Q: The target is a bacterial protein-L-isoaspartate O-methyltransferase, with this sequence: MVDIQLKARGISDEKLIAIMAIIPRHLFISGKKPSESYGDYPLSIGCRQTISQPYMVAVMTELLRLTGREKVLEVGTGSGYQTAVLAELAQEVYTVERIPQLLKRSKKLLTELGYPNIYFRSGDGSRGWPEAAPFDSILVTAAASSIPPELKEQLADNGILVIPVGSSSNYQQLTVLRRSGNHFTVESGLGCRFVPLVRE

The starting binder is a nanobody, numbered sequentially along the chain: QVKLEESGGGLVQAGGSLRLSCAASGRTFSFRITGWFRQTPGKERELVAAIGRFNGITHYADSVKGRFTISRDNAKSTVYLQMNSLKPEDTAVYYCAAIEFGSNDMYWGPGTQVTVSS

Co-folded model of the target and the binder:
């Protein structure tokens, strides 16, 4: 991923550009396998064909407004690229992947790259990680029809949750949920396309 | 207070070489990433090279790849940019920057001018 491409698409955070530049992205992209829950099959719908994966990683990361002190939950480890970016910017990253074989590969790669602050779990990430809750930030890299209630419950006060929301037959939008006490505010934003979040 | 100070800039003929240094002083934490940016008049600042704390992973802008080398001397808290085969388009103010582990603060040096004459 070239820093010029991020800047051309409006990403101007020099810190984020530097972090994403030093992560050896080709190791994550070439080693990523489509899981059965993610399918081989990103749909092109209507006037939006694709959103660059590096661009989407940058956008989702910026929305979390990480300061370096956060305990982060990532739902959908995937290739581990987003996980690596989070690990550079947060205190701890707890990541959940439904497909055990995919998690085994991403865990091996991230451990070999020297990220000491990542905790891995195989399982249904839509139910969060109650034993480590609450989380200051939650990032979901799979689309849901609505925000899972367990994730809202596990979000810390003043926390930020970022999740693609939409159905398989409609456009999806990145959704930002913020917690203040027992109140939540929800904002919808950029259109996107992610594989479905599978709830078991 | 963390301070970054660049040195080694100056005037050089095309095809020549320079080595920039970036020394960190003051209260220092482990830096996660150290890098060099450059800015030409009328253009936005661009990343030239970066080196990560973990595994020594490096990155170079396409325009300098093969000609520039970033390296680190941890004992001296110093990062270097060796710039070889310099071209007039490498003329810029070069800034050292660092990202601190444990917070997301980014620190910048004051910049050093590099001028490559044809």
């Amino acid at each position: 991923m070239v820093d010029i491409q991020l800047k051309a698409r409006g990403i101007s955070d020099e810190k984020l550009i530097a972090i994403m530049a030093i992560i050896p992205r080709h190791l994550f992209i070439s080693g990523k396998k489509p899981s059965e829950s993610y399918g081989d099959y990103p749909l092109s719908i209507g006037c939006r064909q694709t959103i660059s994966q590096p661009y989407m990683v940058a956008v989702m990361t910026e929305l979390l407004r990480l300061t370096g002190r956060e305990k982060v939950l990532e739902v959908g480890t995937g290739s581990g690229y987003q996980t690596a970016v989070l690990a550079e910017l947060a205190q701890e990253v707890y990541t959940v992947e439904r497909i055990p074989q995919l998690l085994k590969r991403s865990k091996k790669l991230l451990t070999e790259l020297g990220y000491p602050n990542i905790y891995f779990r195989s399982g249904d990430g839509s139910r969060g990680w109650p034993e480590a809750a609450p989380f200051d930030s939650i990032l979901v890299t799979a689309a849901a029809s609505s925000i899972p209630p367990e994730l809202k419950e596990q979000l810390a006060d003043n926390g930020i949750l970022v999740i693609p929301v939409g159905s398989s037959s409609n456009y999806q939008q990145l959704t930002v949920l913020r917690r203040s006490g027992n109140h939540f505010t929800v904002e919808s934003g950029l259109g996107c396309r992610f594989v479905p979040l599978v709830r078991e | 207070q963390v301070k970054l100070e660049e040195s080694g800039g100056g005037l050089v003929q095309a095809g020549g070489s320079l080595r920039l240094s970036c020394a960190a002083s003051g209260r220092t934490f482990s830096f996660r990433i150290t890098g060099w940016f450059r800015q030409t008049p009328g253009k936005e600042r661009e990343l030239v090279a970066a080196i990560g704390r973990f595994n020594g992973i490096t990155h170079y802008a396409d325009s300098v790849k093969g000609r520039f080398t970033i390296s680190r001397d941890n004992a001296k808290s110093t990062v270097y940019l060796q710039m070889n085969s310099l071209k007039p388009e490498d003329t810029a103010v070069y800034y050292c920057a660092a990202i601190e582990f444990g917070s997301n603060d980014m620190y910048w040096g004051p910049g050093t001018q590099v001028t490559v004459s044809s």

A: All structures and outcomes here are computed, from predicted complexes judged at their interface, rather than measured.

Q: What does G102E, in the binder's CDR3, do in the first round?

A: It is predicted to weaken binding. Gly102 only grazes the target's Gly68 and Arg69, whereas Glu102 forms a salt bridge with Arg69. Elsewhere the binder's Phe54 reaches target Pro116, but its Phe37, Ile57 and Asn104 lose their packing against target Glu14, Pro24 and Lys15, respectively. Those losses may outweigh the new charge pair. The starting design remains the parent, the best design so far.

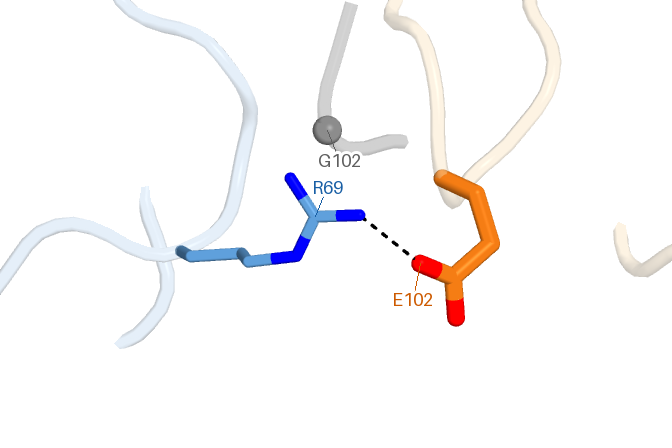
G102E beside target Arg69, with the old binder laid onto the new pose, the old side chain gray, the new one orange and target residues blue. Here and below, any dashes link polar atoms that lie close in one sampled model; a bond that most other predictions lack is treated as absent in the text.

Q: What about I33V, in CDR1?

A: This mutation is predicted to strengthen binding. Ile33 rests against Ile19 and Ile22 on a target helix, and Val33 keeps both while adding the neighboring Ala18. Valine is still hydrophobic and branched but is one carbon smaller, which may let it settle more closely against the helix. I33V is carried forward.

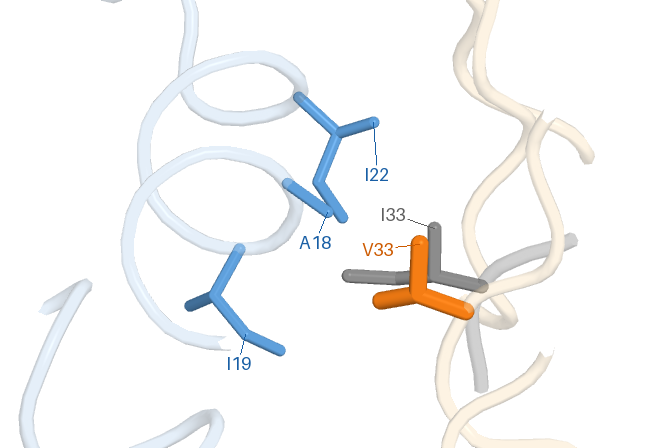
I33V with target Ala18, Ile19 and Ile22.

Q: How do F54Y and I57V fare together in CDR2?

A: Predicted binding is essentially unchanged. Phe54 lies against the target's Glu88 and Tyr115, while Tyr54 meets Gly114 instead. Ile57 only brushes target Ile22 and Leu113, and Val57 makes firmer contact with Ile22. The binder's Asn104 picks up target Gly68, but hydrogen bonds are lost from binder His59 to the target's Ala21 backbone and from Asn104 to its Leu66 backbone. Gains and losses seem to cancel, and the parent stays.

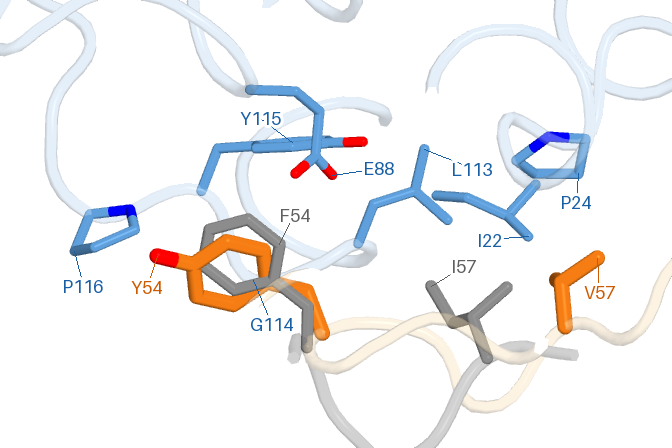
F54Y and I57V with target residues including Ile22, Glu88, Gly114 and Tyr115.

Q: And N55T with I57L, in the same loop?

A: The pair is predicted to strengthen binding. Asn55 hardly reaches the target's Leu113, whereas Thr55 nestles against Leu113 and Tyr115. Leu57 trades isoleucine's glancing contacts for packing against target Pro24. Threonine's methyl group and leucine's different branching plausibly suit this largely nonpolar surface.

The binder also gains hydrogen bonds from Arg32 to the target's Gly68 backbone and from the Gly102 backbone to target Arg69, although its Val33 slips off Ala18 and Ile22. Neither mutation can take the credit alone, and both join the parent.

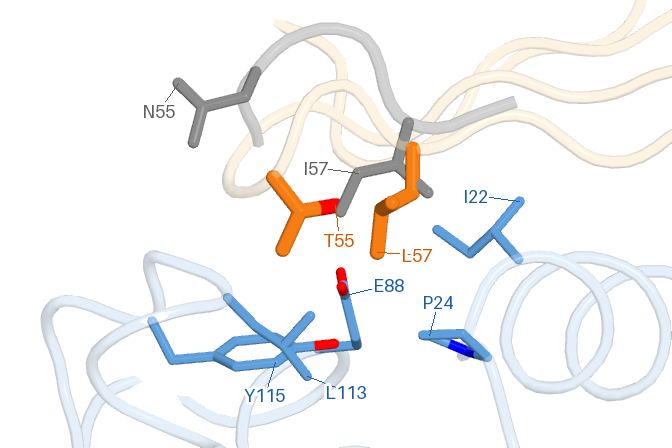
N55T and I57L with target residues including Ile22, Pro24, Leu113 and Tyr115.

Q: What happens with I51M, F54H and T55R in CDR2, plus N104W in CDR3?

A: They are predicted to weaken binding severely, and the complex is too uncertain for new contacts to be described. In the parent, Ile51 just skims target Ile22, Phe54 contacts Glu88, Tyr115 and Pro116, and Thr55 contacts Leu113 and Tyr115. The binder's Asn104 hydrogen-bonds to the target backbone at Leu66, Thr67 and Leu89, and to Lys15 through its own backbone.

A bulky tryptophan is unlikely to reproduce that network, and histidine and arginine bring polarity to a rather greasy patch. Any of these could be responsible. The parent is retained.

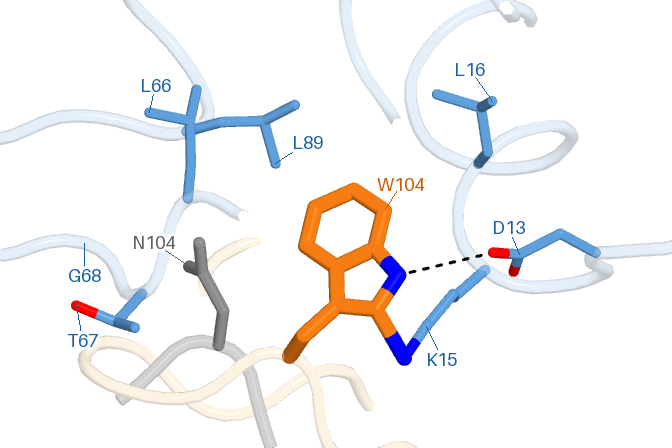
N104W with target residues including Lys15, Leu66, Thr67 and Leu89.

Q: What does H59S do, in CDR2?

A: It makes no real difference to predicted binding. Like His59, Ser59 hydrogen-bonds to the backbone of the target's Ala21 and sits against Ala21 and Ile22. A small hydroxyl apparently does the job as well as the ring. The parent keeps histidine.

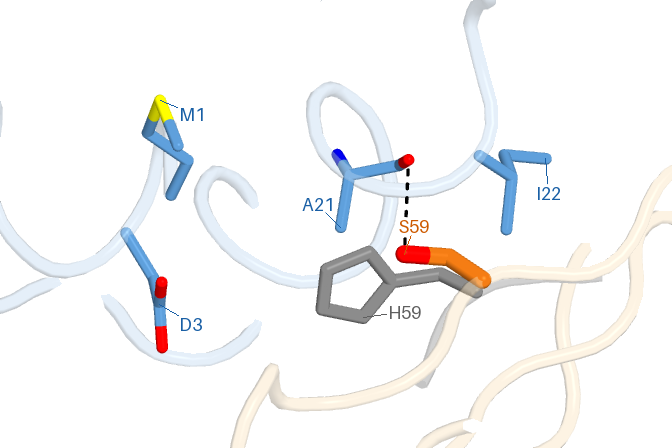
H59S with target residues including Ala21 and Ile22.

Q: What comes of pairing G52S, in CDR2, with G102E?

A: Together they are predicted to strengthen binding. Gly52 scarcely contacts the target's Ile22, but Ser52 fits against it and hydrogen-bonds to target Glu88. Glu102 keeps glycine's backbone hydrogen bond to target Arg69 and adds a salt bridge. The binder's Val33 also regains Ile22, and its Leu47 reaches Ala18.

G102E alone was unfavorable in the starting design, so its value may depend on its surroundings, or serine may supply the gain. Both mutations are carried forward.

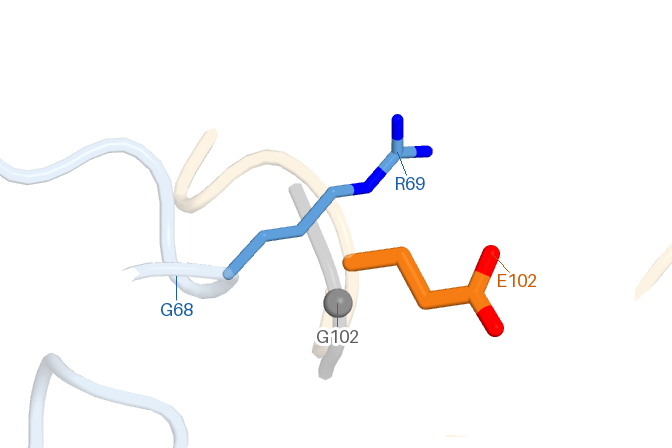
G102E with target Gly68 and Arg69.

Q: And F101K, in CDR3?

A: Predicted binding holds about level. Phe101 makes only marginal contact with target Gly68, and Lys101 is just as peripheral, near Thr67 and Gly68. With so little contact, exchanging a ring for a charge probably matters little. The parent is unchanged.

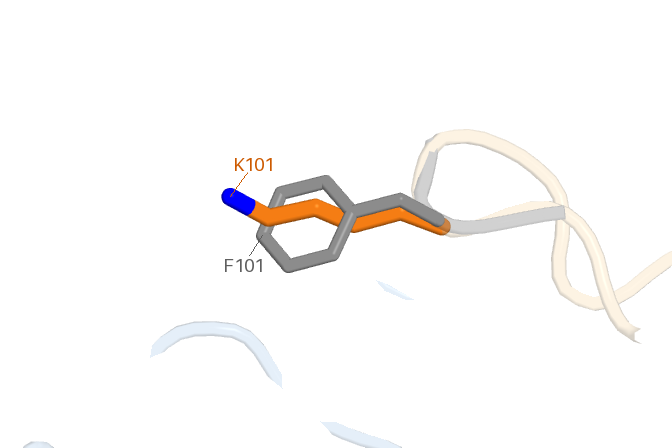
F101K, with no target residue close enough to be drawn.

Q: How about R32V, in CDR1, together with E102P?

A: This round is predicted to weaken binding sharply. Arg32 hydrogen-bonds to the target backbone at Gly68, Glu88 and Ala90 and lies along Glu88 and Leu89. Valine has no side-chain donor and keeps only the Glu88 packing. Pro102 still touches target Arg69 and forms a backbone hydrogen bond with Gly68, but the salt bridge and hydrogen bond to Arg69 are gone.

A new contact between binder Phe101 and target Gln91 seems poor compensation for losing both charged side chains. Neither mutation is kept.

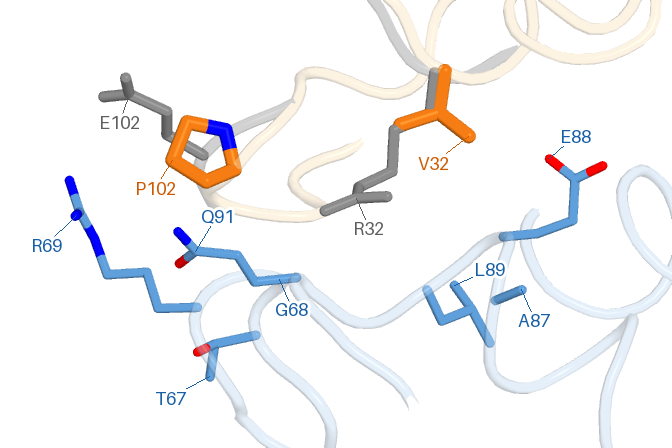
R32V and E102P with target residues including Gly68, Arg69, Glu88 and Leu89.

Q: What is the effect of T28L and T34M in CDR1, with F54L and T58I in CDR2?

A: The set is predicted to strengthen binding. Binder positions 28, 34 and 58 have no lasting contact with the target before or after. Phe54 touches only target Pro116 in this parent, while the more flexible Leu54 meets Tyr115 as well. Meanwhile the binder's Arg32 gives up its packing against target Glu88 and its hydrogen bond to Ala90.

Leucine's fit is a plausible contributor, but the other mutations could act by shaping the loops, and their effects cannot be separated. All four enter the parent.

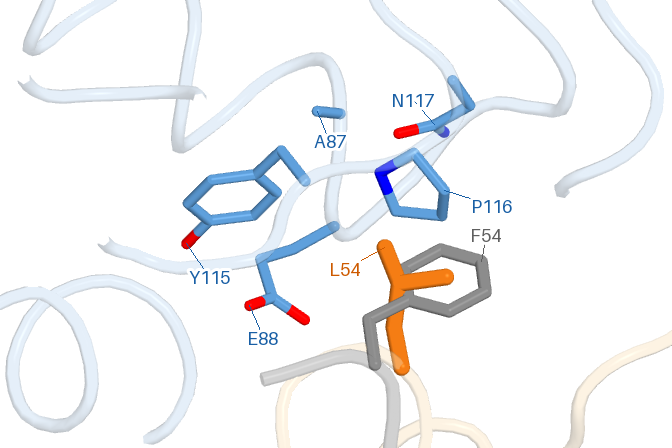
F54L with target residues including Tyr115 and Pro116.

Q: What do I99L and N104H do in CDR3?

A: A large weakening of binding is predicted. Leu99 preserves isoleucine's contacts with the target's Lys15 and Ile19. His104 still touches target Thr67 but lacks the hydrogen bonds that Asn104 makes with Lys15 and the backbone of Leu66 and Leu89. Binder Arg32 also leaves target Leu89, while Phe101 gains Gly68.

The lost bonds suggest that a ring cannot replace asparagine's compact amide, though I99L may contribute too. The parent stands.

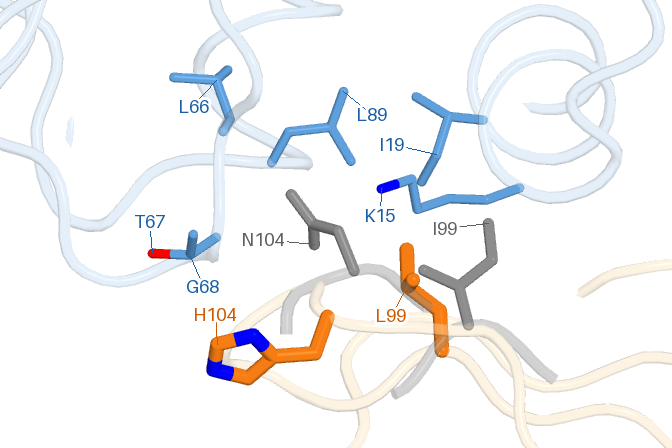
N104H and I99L with target residues including Lys15, Ile19, Leu66, Thr67 and Leu89.

Q: And I99W with E102Q?

A: These mutations are predicted to weaken binding greatly. Trp99 keeps target Lys15 but leaves Ile19 and spreads over Gly68, Glu88 and Leu89. The binder's Arg32 loses Gly68 and Leu89 and bonds to the target backbone at Ala87 and Ala90, as though displaced by the large ring. Neutral Gln102 has a backbone hydrogen bond to target Arg69 in place of the salt bridge.

Binder Leu54 gains target Glu88, but binder Ser103 loses its backbone hydrogen bond with Thr67. Crowding and the missing charge may both matter, and the parent is kept.

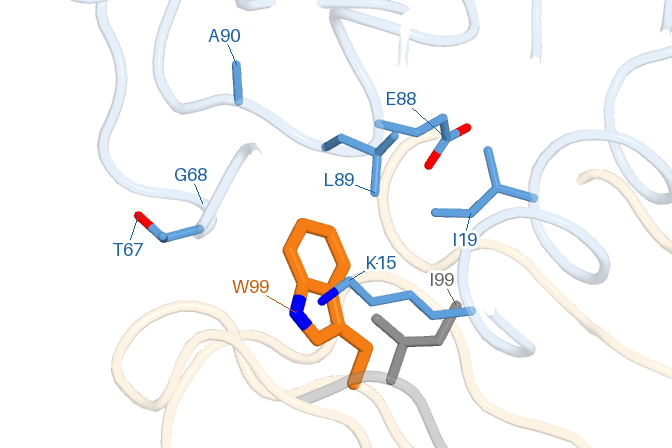
I99W with target residues including Lys15, Ile19, Gly68, Glu88 and Leu89.

Q: What happens when R32Y is combined with L54F?

A: Binding is predicted to weaken by a wide margin. Tyr32 finds no stable contact, where arginine bonds to the target's Gly68 and Glu88 backbone and leans on Gly68 and Leu89. Phe54 keeps target Pro116 but exchanges Tyr115 for Asn117. The binder's Arg53 gains hydrogen bonds to target Glu88, and its Phe101 reaches Gln91.

Since earlier parents tolerate Phe54, losing arginine is the likelier cause, though it is not isolated. Both mutations are dropped.

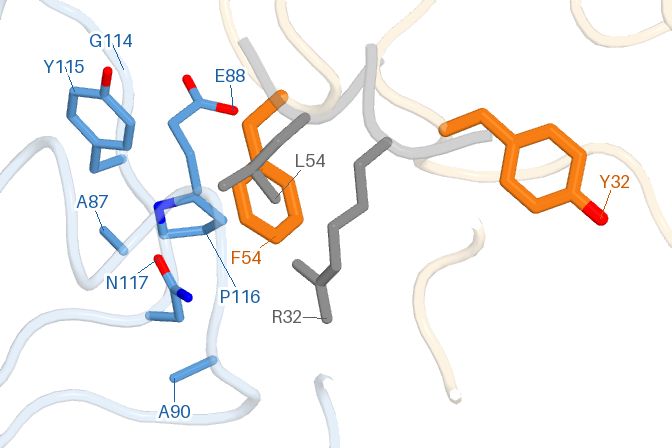
L54F and R32Y with target residues including Glu88, Tyr115, Pro116 and Asn117.

Q: What about E100P, in CDR3?

A: It is predicted to weaken binding. Neither Glu100 nor Pro100 holds a contact with the target, so the effect is probably indirect, through proline's constraint on the loop. The binder's Glu102 swaps its salt bridge with target Arg69 for a backbone hydrogen bond, Ser103 loses its bond with Thr67, and Arg32 comes off Leu89. Binder Arg32 does gain a bond to Ala90, and Asn104 gains packing against Lys15. The parent keeps Glu100.

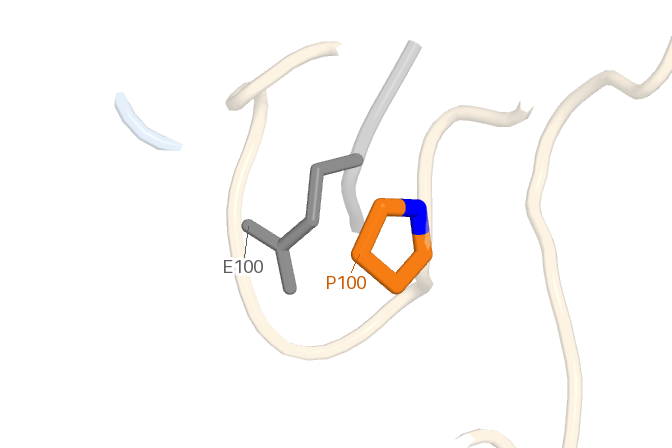
E100P, with no target residue near enough to be drawn.

Q: How does T55V, in CDR2, fare with M106Y, in CDR3?

A: The prediction is that they weaken binding. Val55 keeps threonine's contact with target Tyr115 and adds Gly114. Met106 spans the target's Glu14 and Lys15, but Tyr106 touches only Glu14. The binder's framework also lets go of Glu14 at Phe37 and at the Arg45 salt bridge, perhaps because the stiff ring gets in the way.

Elsewhere, binder Arg32 trades target Leu89 for Ala90, Leu57 gains Ile23, and Phe101 gains Lys15. Neither mutation can be blamed alone, and neither is kept.

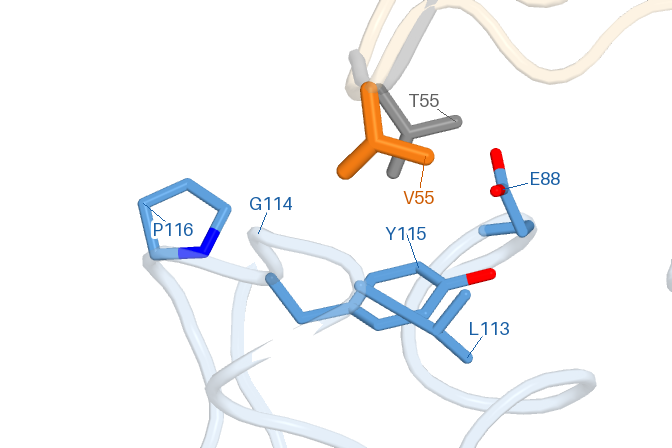
T55V with target residues including Leu113, Gly114 and Tyr115.

Q: Which design is best overall?

A: The one carrying T28L, I33V, T34M, G52S, F54L, N55T, I57L, T58I and G102E. It is predicted to bind far more strongly than the start, with a confidently modelled interface. Its sequence is: QVKLEESGGGLVQAGGSLRLSCAASGRLFSFRVMGWFRQTPGKERELVAAISRLTGLIHYADSVKGRFTISRDNAKSTVYLQMNSLKPEDTAVYYCAAIEFESNDMYWGPGTQVTVSS

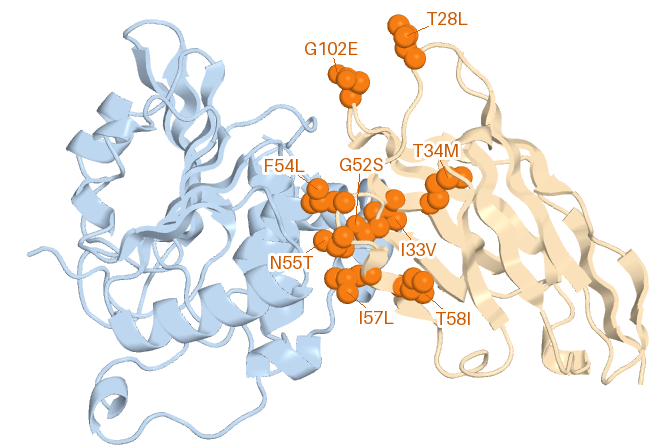
The whole final complex, with the target pale blue, the binder pale orange and side chains that differ from the start shown as orange spheres.

Q: What does this target want from a binder?

A: The predictions favor polar side chains that reach the target's backbone: binder Arg32 at Gly68 and Glu88, and Asn104 at Leu66 and Leu89. Every round replacing either fares much worse, though always with other mutations present. Nearby, binder Glu102 pairs with target Arg69, a pairing that is not sufficient by itself, and Ser103 bonds backbone to backbone with Thr67.

Against the target's Ile19 and Ile22, they favor modest aliphatic side chains such as Val33, Leu57 and Ile99, with Ser52 bridging Ile22 and Glu88. The binder's Leu54 and Thr55 cover the target's Tyr115 and Pro116 patch, while Phe37, Arg45, Met106 and Trp108 surround target Glu14. Binder position 59 accepts histidine or serine to bond with Ala21, and position 101 tolerates phenylalanine or lysine.

They disfavor proline at binder position 100 and, judging from combined mutations, rings at 32, 99, 104 or 106 and removal of the charge from Glu102.